# A nanobody against NADPH-dependent F420 reductase, step by step

The target was NADPH-dependent F420 reductase from *Streptomyces niveus*, possibly one domain of it: MARKLSAAGHEVQVADARGPEAVPAVGGQRFDHPVHPFERVPELAELFASVPDETVVIDTTNYYPHLSGLIEAVENGQVESVRNAELLGRPVVKAWNAALAETQRTKGVPAGTPGRISIPVAANSQEARRVAMQLVDDTGFDPFDAGVLADSWRQQPMGPAYCTELPRDEMGPALAAADRAKDVRVRDSMMERFAALGDAPTLKDVVEMNRAAHC

The starting nanobody, numbered like the target sequentially along the chain shown, was: QVQLVESGGGSVQAGGSLRLSCAASGNTSSIYTVGWFRQAPGKEREGVAALELVFMLKYYADSVKGRFTVSLDNAKNTVYLQMNSLKPEDTALYYCAAMGRSAESLESAEAGMEYWGQGTQVTVSA

In silico complex, binder last:
Amino acid sequence: MARKLSAAGHEVQVADARGPEAVPAVGGQRFDHPVHPFERVPELAELFASVPDETVVIDTTNYYPHLSGLIEAVENGQVESVRNAELLGRPVVKAWNAALAETQRTKGVPAGTPGRISIPVAANSQEARRVAMQLVDDTGFDPFDAGVLADSWRQQPMGPAYCTELPRDEMGPALAAADRAKDVRVRDSMMERFAALGDAPTLKDVVEMNRAAHC
Amino acid sequence: QVQLVESGGGSVQAGGSLRLSCAASGNTSSIYTVGWFRQAPGKEREGVAALELVFMLKYYADSVKGRFTVSLDNAKNTVYLQMNSLKPEDTALYYCAAMGRSAESLESAEAGMEYWGQGTQVTVSA
């Protein structure tokens, strides 16, 4: 089921197995993380075939091989959202994948607030990217233009931008510092890293662990 | 097609400890959250603890925080609930449940569980 959200007069859908639904245009809308993980996106193709072409579809998914098992094409370098656009048969915007669900729910603040968390937005359509960036701003985060979808590997798990709660002025350098081979090695160590956090890990502990992976 | 089997229930005196096990079989690669729920006679089922497997995040009901601990043995596809300092109020039928989504809270986990075990009885005498 996909959730429809409105931003700047456009219908926006978040990729989700719950089906399409229209949402009136209201700023400050908060995203839910979709029910379907990355490896189940092919199951959504029929659902999204009925979504109007003008609807902006946001891909918030992440590939975690410790949960999904290995997907050969992605292991060989296929960019996650490029694959998802192909599987859905339509353009997508990669956004919100690199922020924890709790961050999205609790840490939005008004524009101009010092330290406002930045959200990278990648898409091939400039108009779709602009619409999604407006939605990011409306929900309390600084949008960062992350370019085309082929470059969205830079925001995948576990690169320097992934779930690190960076402000806008640090996001560009973090995306530029992404290194595919290193980021994959860090991703493949996720279970060991997070198991070490003990019995009561917090959002802050996860963010600090992710930041430390790139120090 | 995930099967969940609980074990480790039993009777214990107040202040004692038990460890429940939830063994998963079938297509476990689709599981992102495992949770423990309980239902006392005459009461609604309630969430006790959950383990989200992307970041190993753990959620606990307020009534069990500091006393119960959830953990994973990935090699055995088994999630444990370690229950310490047990109270008569902890007496219930305990269920394991799992879902193909990451939980954001114990409430969202409770609402979204897709697979359920049959339950194991825990009885805590005064």

Every structure and every verdict on binding here was computed; none was measured in an experiment.

## Step 1: Ser29Lys and Gly100Asp

The first step paired a mutation in CDR1, Ser29Lys, with one in CDR3, Gly100Asp. In the starting nanobody, Ser29 only grazed the target's Glu39, Leu67 and Ser68. Gly100, with no side chain to offer, was just as marginal beside the target's Val35 and Pro37.

Together, the two mutations were predicted to boost binding, and both were carried forward into a new parent sequence. In the model, Lys29 settled against the target's Ser68, while Asp100 reached the target's Arg40 and formed a salt bridge with it. One small contact was lost, between the binder's Val54 and the target's Leu67. The likely gain was charge pairing, since a negative Asp suits a positive Arg, although the pair was never split to show which mutation mattered more.

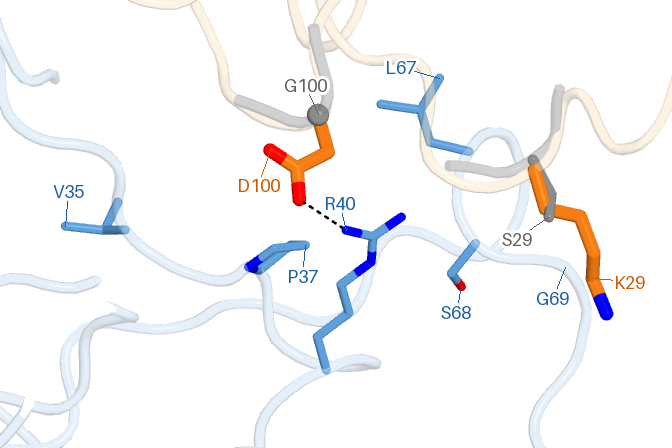
Close-up of Ser29Lys and Gly100Asp, with the old side chains in gray, the new ones in orange and the target's residues, including Arg40 and Ser68, in blue. The close-ups each come from a single predicted structure, whose polar contacts are dashed; the discussion ignores those that don't recur across predictions.

## Step 2: Tyr32Phe and Arg101Gly

Next came Tyr32Phe in CDR1 and Arg101Gly in CDR3. In the parent sequence, Tyr32 lay against the target's Pro37, Glu39, Tyr64 and Leu67, and also hydrogen-bonded to Glu39. Arg101 rested on the target's Val35. Phe keeps the ring of Tyr but drops its hydroxyl; Gly removes the Arg side chain altogether.

Predicted affinity decreased sharply, and the parent sequence stayed as it was. The model could no longer place either new residue on the target with confidence, so there were no new contacts to interpret. Phe cannot replace the hydrogen bond to Glu39, which may be part of the reason, but the loss of Arg101 is tangled up in the same result.

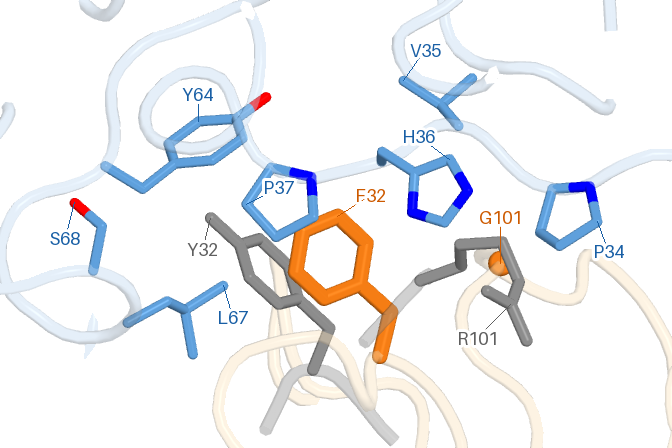
Close-up of Tyr32Phe and Arg101Gly, with the target's Val35, Pro37, Tyr64 and Leu67 among the residues drawn.

## Step 3: Ser30Gly and Phe55Gly

This step put Gly at two positions: Ser30Gly in CDR1 and Phe55Gly in CDR2. Ser30 made a hydrogen bond to the target's Glu39 and another, backbone to backbone, with Leu67. Phe55 was surrounded by the target's Leu100, Tyr162, Met190, Phe194 and Val206, a largely hydrophobic group drawn from loops and helices.

The double mutation was predicted to be severely damaging, and was not kept. Here the model did show what remained. Gly30 held on to the backbone bond with Leu67 but lost the one to Glu39, and Gly55 made only fleeting contact with Phe194 and Val206. Elsewhere, the binder's Leu57 came away from Pro201 and Glu104 lost its salt bridge with Arg105, while Met99 gained a contact with Pro34. Losing the large aromatic side chain at 55 probably left hydrophobic surface uncovered, though the share owed to Ser30Gly is unknown.

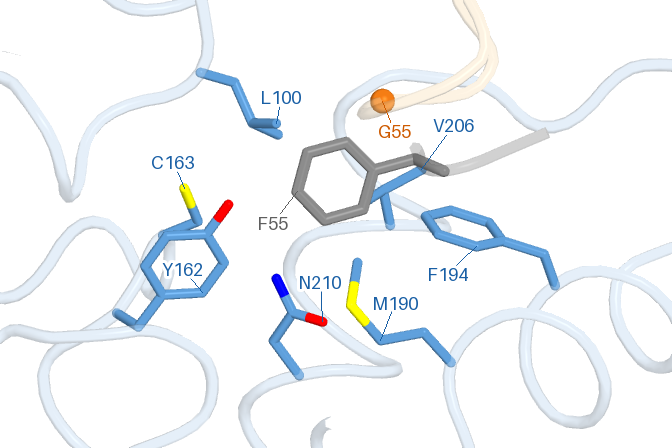
Close-up of Phe55Gly, with the target's Leu100, Tyr162, Phe194 and Val206 among the residues drawn.

## Step 4: Lys29Ser and Arg101Glu

Lys29Ser returned CDR1 to its original residue, and Arg101Glu reversed a charge in CDR3. Before the change, Lys29 touched the target's Ser68 and Arg101 lay along Val35.

The pair was predicted to diminish binding greatly, so the parent sequence was retained. Neither Ser29 nor Glu101 had a trustworthy position in the model. Ser29 had been present in the starting nanobody, whose interface was modelled without trouble, so Arg101Glu is a reasonable suspect: Glu offers Val35 less hydrocarbon than Arg does. That remains an inference, because neither mutation was tried alone.

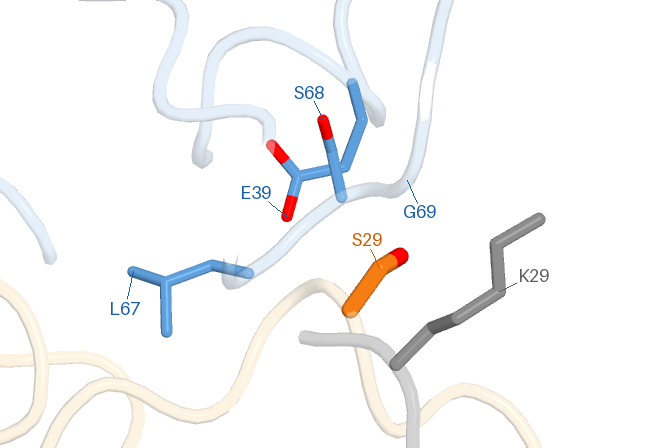
Close-up of Lys29Ser, with the target's Glu39, Leu67, Ser68 and Gly69 drawn.

## Step 5: Tyr32Phe and Lys58Ser

Tyr32Phe returned, this time beside Lys58Ser in CDR2. Tyr32 still had its contacts with Pro37, Glu39, Tyr64 and Leu67, and its hydrogen bond to Glu39. Lys58 formed a salt bridge with the target's Asp199, and its side chain also hydrogen-bonded to the backbone of Gly198.

Predicted affinity again fell heavily, and neither mutation was adopted. The modelled complex gave no dependable view of Phe32 or Ser58. Ser carries no charge, so it cannot form the salt bridge with Asp199. That loss and the missing Tyr hydroxyl could each have contributed.

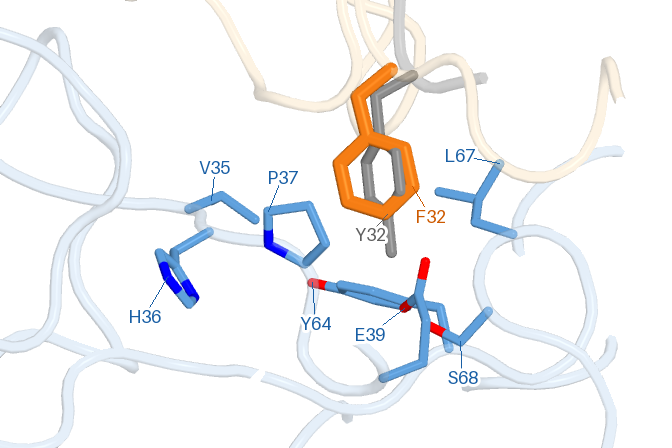
Close-up of Tyr32Phe, with the target's Pro37, Glu39, Tyr64 and Leu67 among the residues drawn.

## Step 6: Leu57Val and Glu104Pro

Leu57Val trimmed a hydrophobic side chain in CDR2, and Glu104Pro replaced an acid in CDR3. Leu57 had been in contact with the target's Pro201 and Val206. Glu104 sat against Ala101 and formed a salt bridge with Arg105, both on a target helix.

The combination was predicted to be strongly damaging, and the parent sequence stood. No reliable contacts could be read for Val57 or Pro104. Pro has no charge to offer Arg105, which makes the lost salt bridge a plausible cause; the smaller Val may have added to the problem.

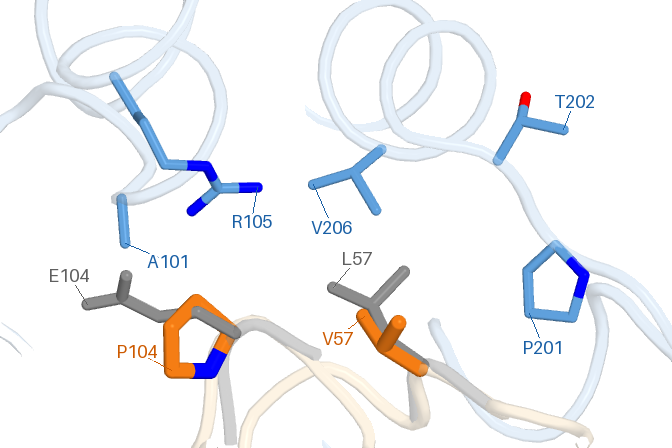
Close-up of Leu57Val and Glu104Pro, laid onto the earlier design's pose, with the target's Ala101, Arg105, Pro201 and Val206 among the residues drawn.

## Step 7: Ser30Val and Leu57Tyr

Ser30Val exchanged a small polar residue for a hydrophobic one, while Leu57Tyr brought in a ring with a hydroxyl. Ser30 was bonded to Glu39 and, through the backbone, to Leu67. Leu57 touched Pro201 and Val206.

Predicted affinity decreased by a wide margin, leaving the parent sequence in place. Neither new side chain was positioned with any certainty. Val cannot make the side-chain hydrogen bond that Ser30 made to Glu39, one likely weakness, but this step could not say whether Tyr57 was harmful, neutral or even helpful.

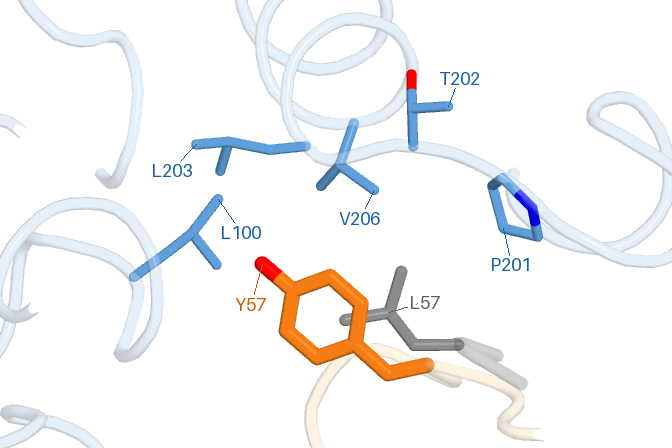
Close-up of Leu57Tyr, with the target's Leu100, Pro201, Thr202, Leu203 and Val206 drawn.

## Step 8: Tyr32Ala and Asp100Leu

Tyr32Ala cut the CDR1 side chain back to a methyl group. Asp100Leu swapped the acid gained in the first step for a hydrophobic residue. Tyr32 was still touching Pro37, Glu39, Tyr64 and Leu67, with its bond to Glu39, and Asp100 was still paired with Arg40.

This, too, was predicted to be highly damaging, and the parent sequence did not change. The model lost any confident arrangement for Ala32 and Leu100. Ala lacks both the ring and the hydroxyl of Tyr, and Leu cannot pair with Arg40, so either loss could explain the drop.

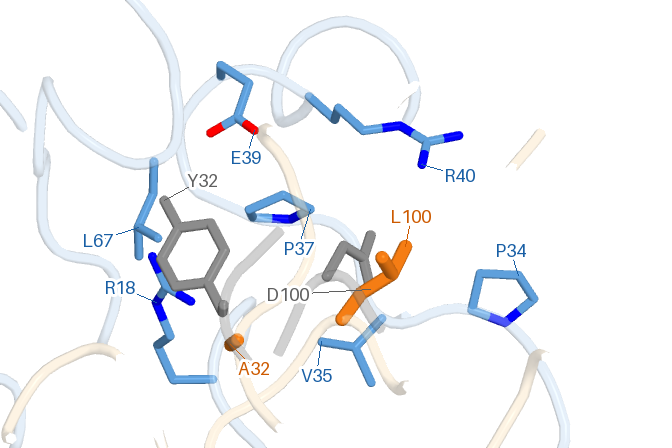
Close-up of Tyr32Ala and Asp100Leu, with the target's Pro37, Glu39, Arg40 and Leu67 among the residues drawn.

## Step 9: Leu57Phe and Arg101Ile

Leu57Phe enlarged the CDR2 residue that met Pro201 and Val206. Arg101Ile replaced the charged CDR3 residue lying on Val35 with a hydrophobic one.

The pair was predicted to be advantageous, and both mutations joined the parent sequence. Phe57 now touched Pro201, Thr202, Leu203 and Val206, while Ile101 kept the contact with Val35. There was a modest price: Tyr32 lost its contact with Tyr64, and Phe55 lost Met190. The broader hydrophobic surface of Phe probably helped, with Ile a natural match for Val35, but the benefit belongs to the pair.

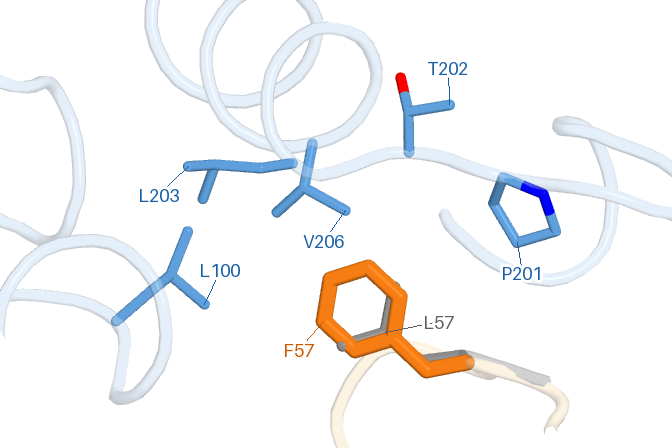
Close-up of Leu57Phe, with the target's Leu100, Pro201, Thr202, Leu203 and Val206 drawn.

## Step 10: Ser30Gln and Phe55Glu

Ser30Gln lengthened a polar side chain in CDR1, and Phe55Glu put a negative charge in CDR2. Ser30 had its two hydrogen bonds, to Glu39 and Leu67. Phe55 was packed among Leu100, Tyr162, Phe194 and Val206.

Binding was predicted to diminish drastically, and the mutations were dropped. Gln30 and Glu55 had no well-defined place in the modelled complex. A charged Glu is a poor substitute for an aromatic ring among such hydrophobic neighbors, though the longer Gln may have contributed.

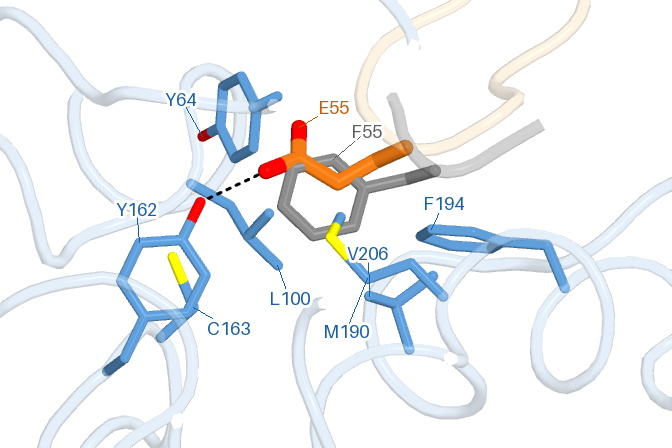
Close-up of Phe55Glu, with the target's Leu100, Tyr162, Phe194 and Val206 among the residues drawn.

## Step 11: Phe57Ser and Gly112Tyr

Phe57Ser removed the ring that covered Pro201, Thr202, Leu203 and Val206. Gly112Tyr added a ring in CDR3, at a position with no steady target contact.

Predicted affinity dropped steeply, so the parent sequence was kept. Nothing firm could be said about where Ser57 or Tyr112 lay. Small, polar Ser cannot cover the hydrophobic patch that Phe57 did, but a bulky newcomer at 112 could also have disturbed the loop.

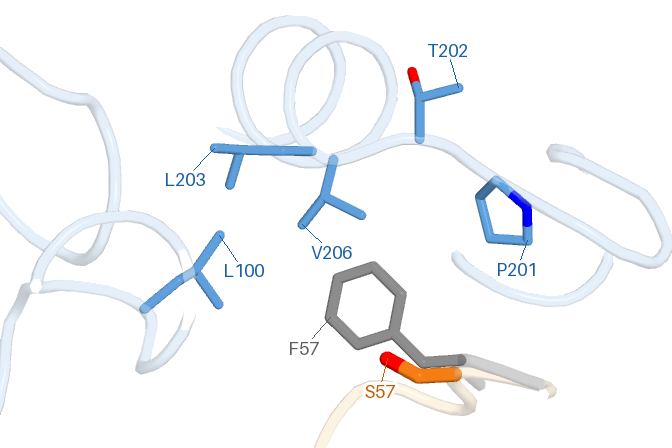
Close-up of Phe57Ser, with the target's Leu100, Pro201, Thr202, Leu203 and Val206 drawn.

## Step 12: Phe57Arg and Ser108His

Phe57Arg put a positive charge on the same patch of Pro201, Thr202, Leu203 and Val206. Ser108His changed another CDR3 residue that had no lasting contact with the target.

The step was predicted to be very damaging, and the parent sequence survived unchanged. Arg57 and His108 could not be located with confidence. Arg is long enough to reach the patch, but its charge fits poorly with Leu203 and Val206; the contacts offer no explanation for any effect of His108.

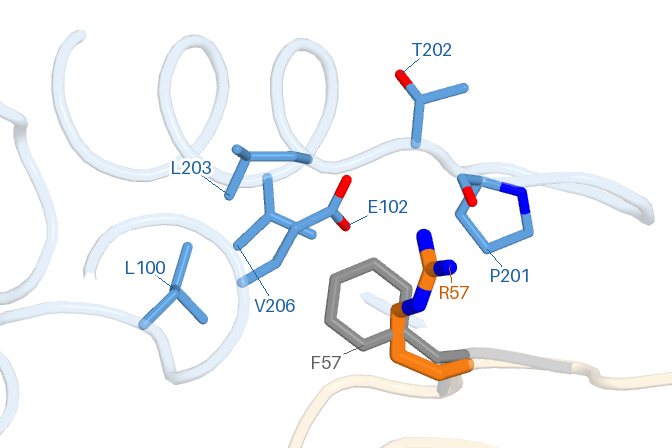
Close-up of Phe57Arg, laid onto the earlier design's pose, with the target's Pro201, Thr202, Leu203 and Val206 among the residues drawn.

## Step 13: Lys29Ser and Phe55Ile

Lys29Ser was tried again, now with Phe55Ile. Lys29 was touching Ser68 and Gly69, and Phe55 had its usual neighbors, Leu100, Tyr162, Phe194 and Val206.

A large decrease in predicted affinity followed, and neither mutation was kept. The model offered no secure contacts for Ser29 or Ile55. Ile is hydrophobic but smaller than Phe and not aromatic, so it may have filled the site less well.

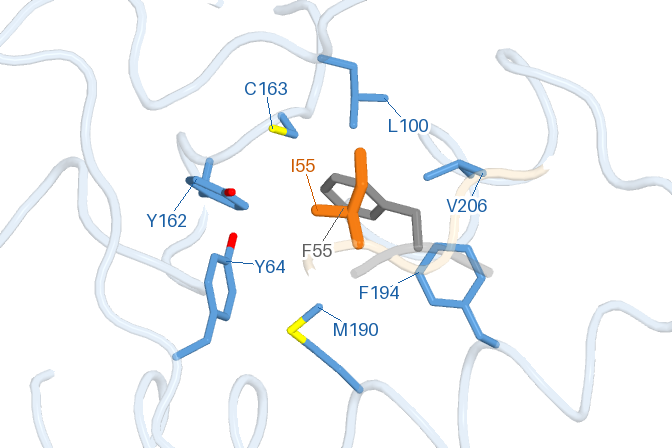
Close-up of Phe55Ile, with the target's Leu100, Tyr162, Phe194 and Val206 among the residues drawn.

## Step 14: Leu53Phe and Phe55Leu

Leu53Phe and Phe55Leu moved the aromatic ring two places along CDR2. Leu53 lay against the target's Leu67, and Phe55 against Leu100, Tyr162, Phe194 and Val206.

The exchange was predicted to be profoundly damaging, and the parent sequence held. Neither residue was confidently placed. Hydrophobic character was preserved at both positions, so size and shape are the likelier issue, with the two changes inseparable.

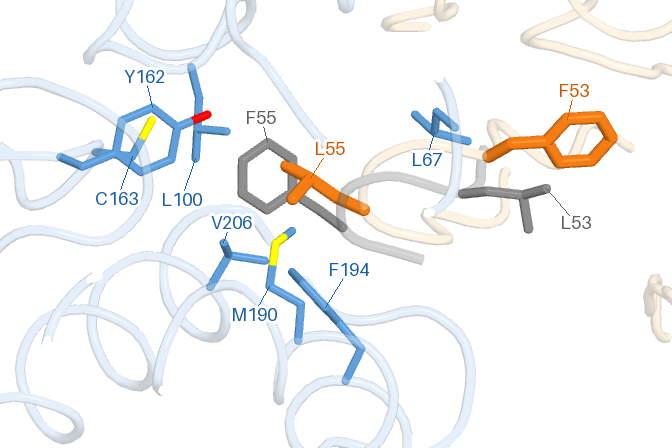
Close-up of Leu53Phe and Phe55Leu, with the target's Leu67, Leu100, Tyr162, Phe194 and Val206 among the residues drawn.

## The final nanobody

The best design overall was the parent sequence from Step 9, carrying Ser29Lys, Gly100Asp, Leu57Phe and Arg101Ile, with stronger predicted binding than the starting nanobody: QVQLVESGGGSVQAGGSLRLSCAASGNTKSIYTVGWFRQAPGKEREGVAALELVFMFKYYADSVKGRFTVSLDNAKNTVYLQMNSLKPEDTALYYCAAMDISAESLESAEAGMEYWGQGTQVTVSA

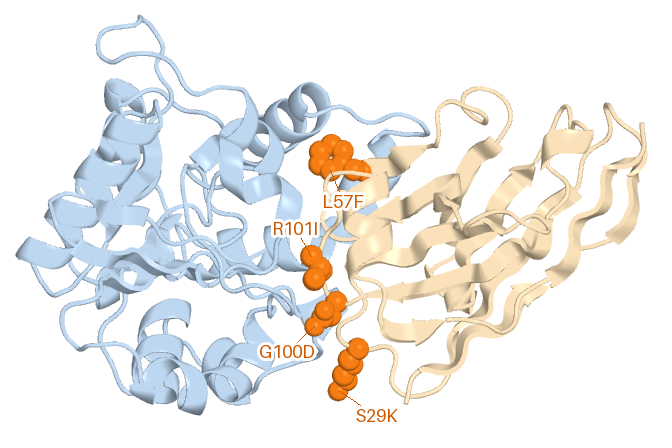
The whole final complex, with the target in pale blue, the binder in pale orange and the side chains that differ from the start as orange spheres.

## What this target wants from a binder

The predictions favor a hydrophobic center in CDR2. Position 55 wants Phe, set among the target's Leu100, Tyr162, Phe194 and Val206; every step that replaced it, with Gly, Glu, Ile or Leu, failed. Position 57 accepted Leu and did better with Phe, in company with Ile101, against Pro201, Thr202, Leu203 and Val206. Steps with Val, Tyr, Ser or Arg there all failed.

Around that center, the predictions favor polar and charged partners. Tyr32 supplies both a ring and a hydrogen bond to Glu39, and neither Phe nor Ala was tolerated in the steps that tried them. Ser30 also bonds to Glu39, and steps with Gly, Val or Gln fared badly. Lys58 pairs with Asp199, Asp100 with Arg40 and Glu104 with Arg105, so matching charges look worth keeping. At 101, a hydrophobic Ile suits Val35, whereas steps with Gly or Glu failed. Lys29 is a reasonable choice near Ser68, but the evidence for it is thinner.

What to avoid, then, is shrinking or charging positions 55 and 57, or removing the charged and hydrogen-bonding partners around them. One caution applies throughout: mutations always came in pairs, so these are patterns rather than isolated effects. Positions 108 and 112 were changed only alongside Phe57, and remain open questions.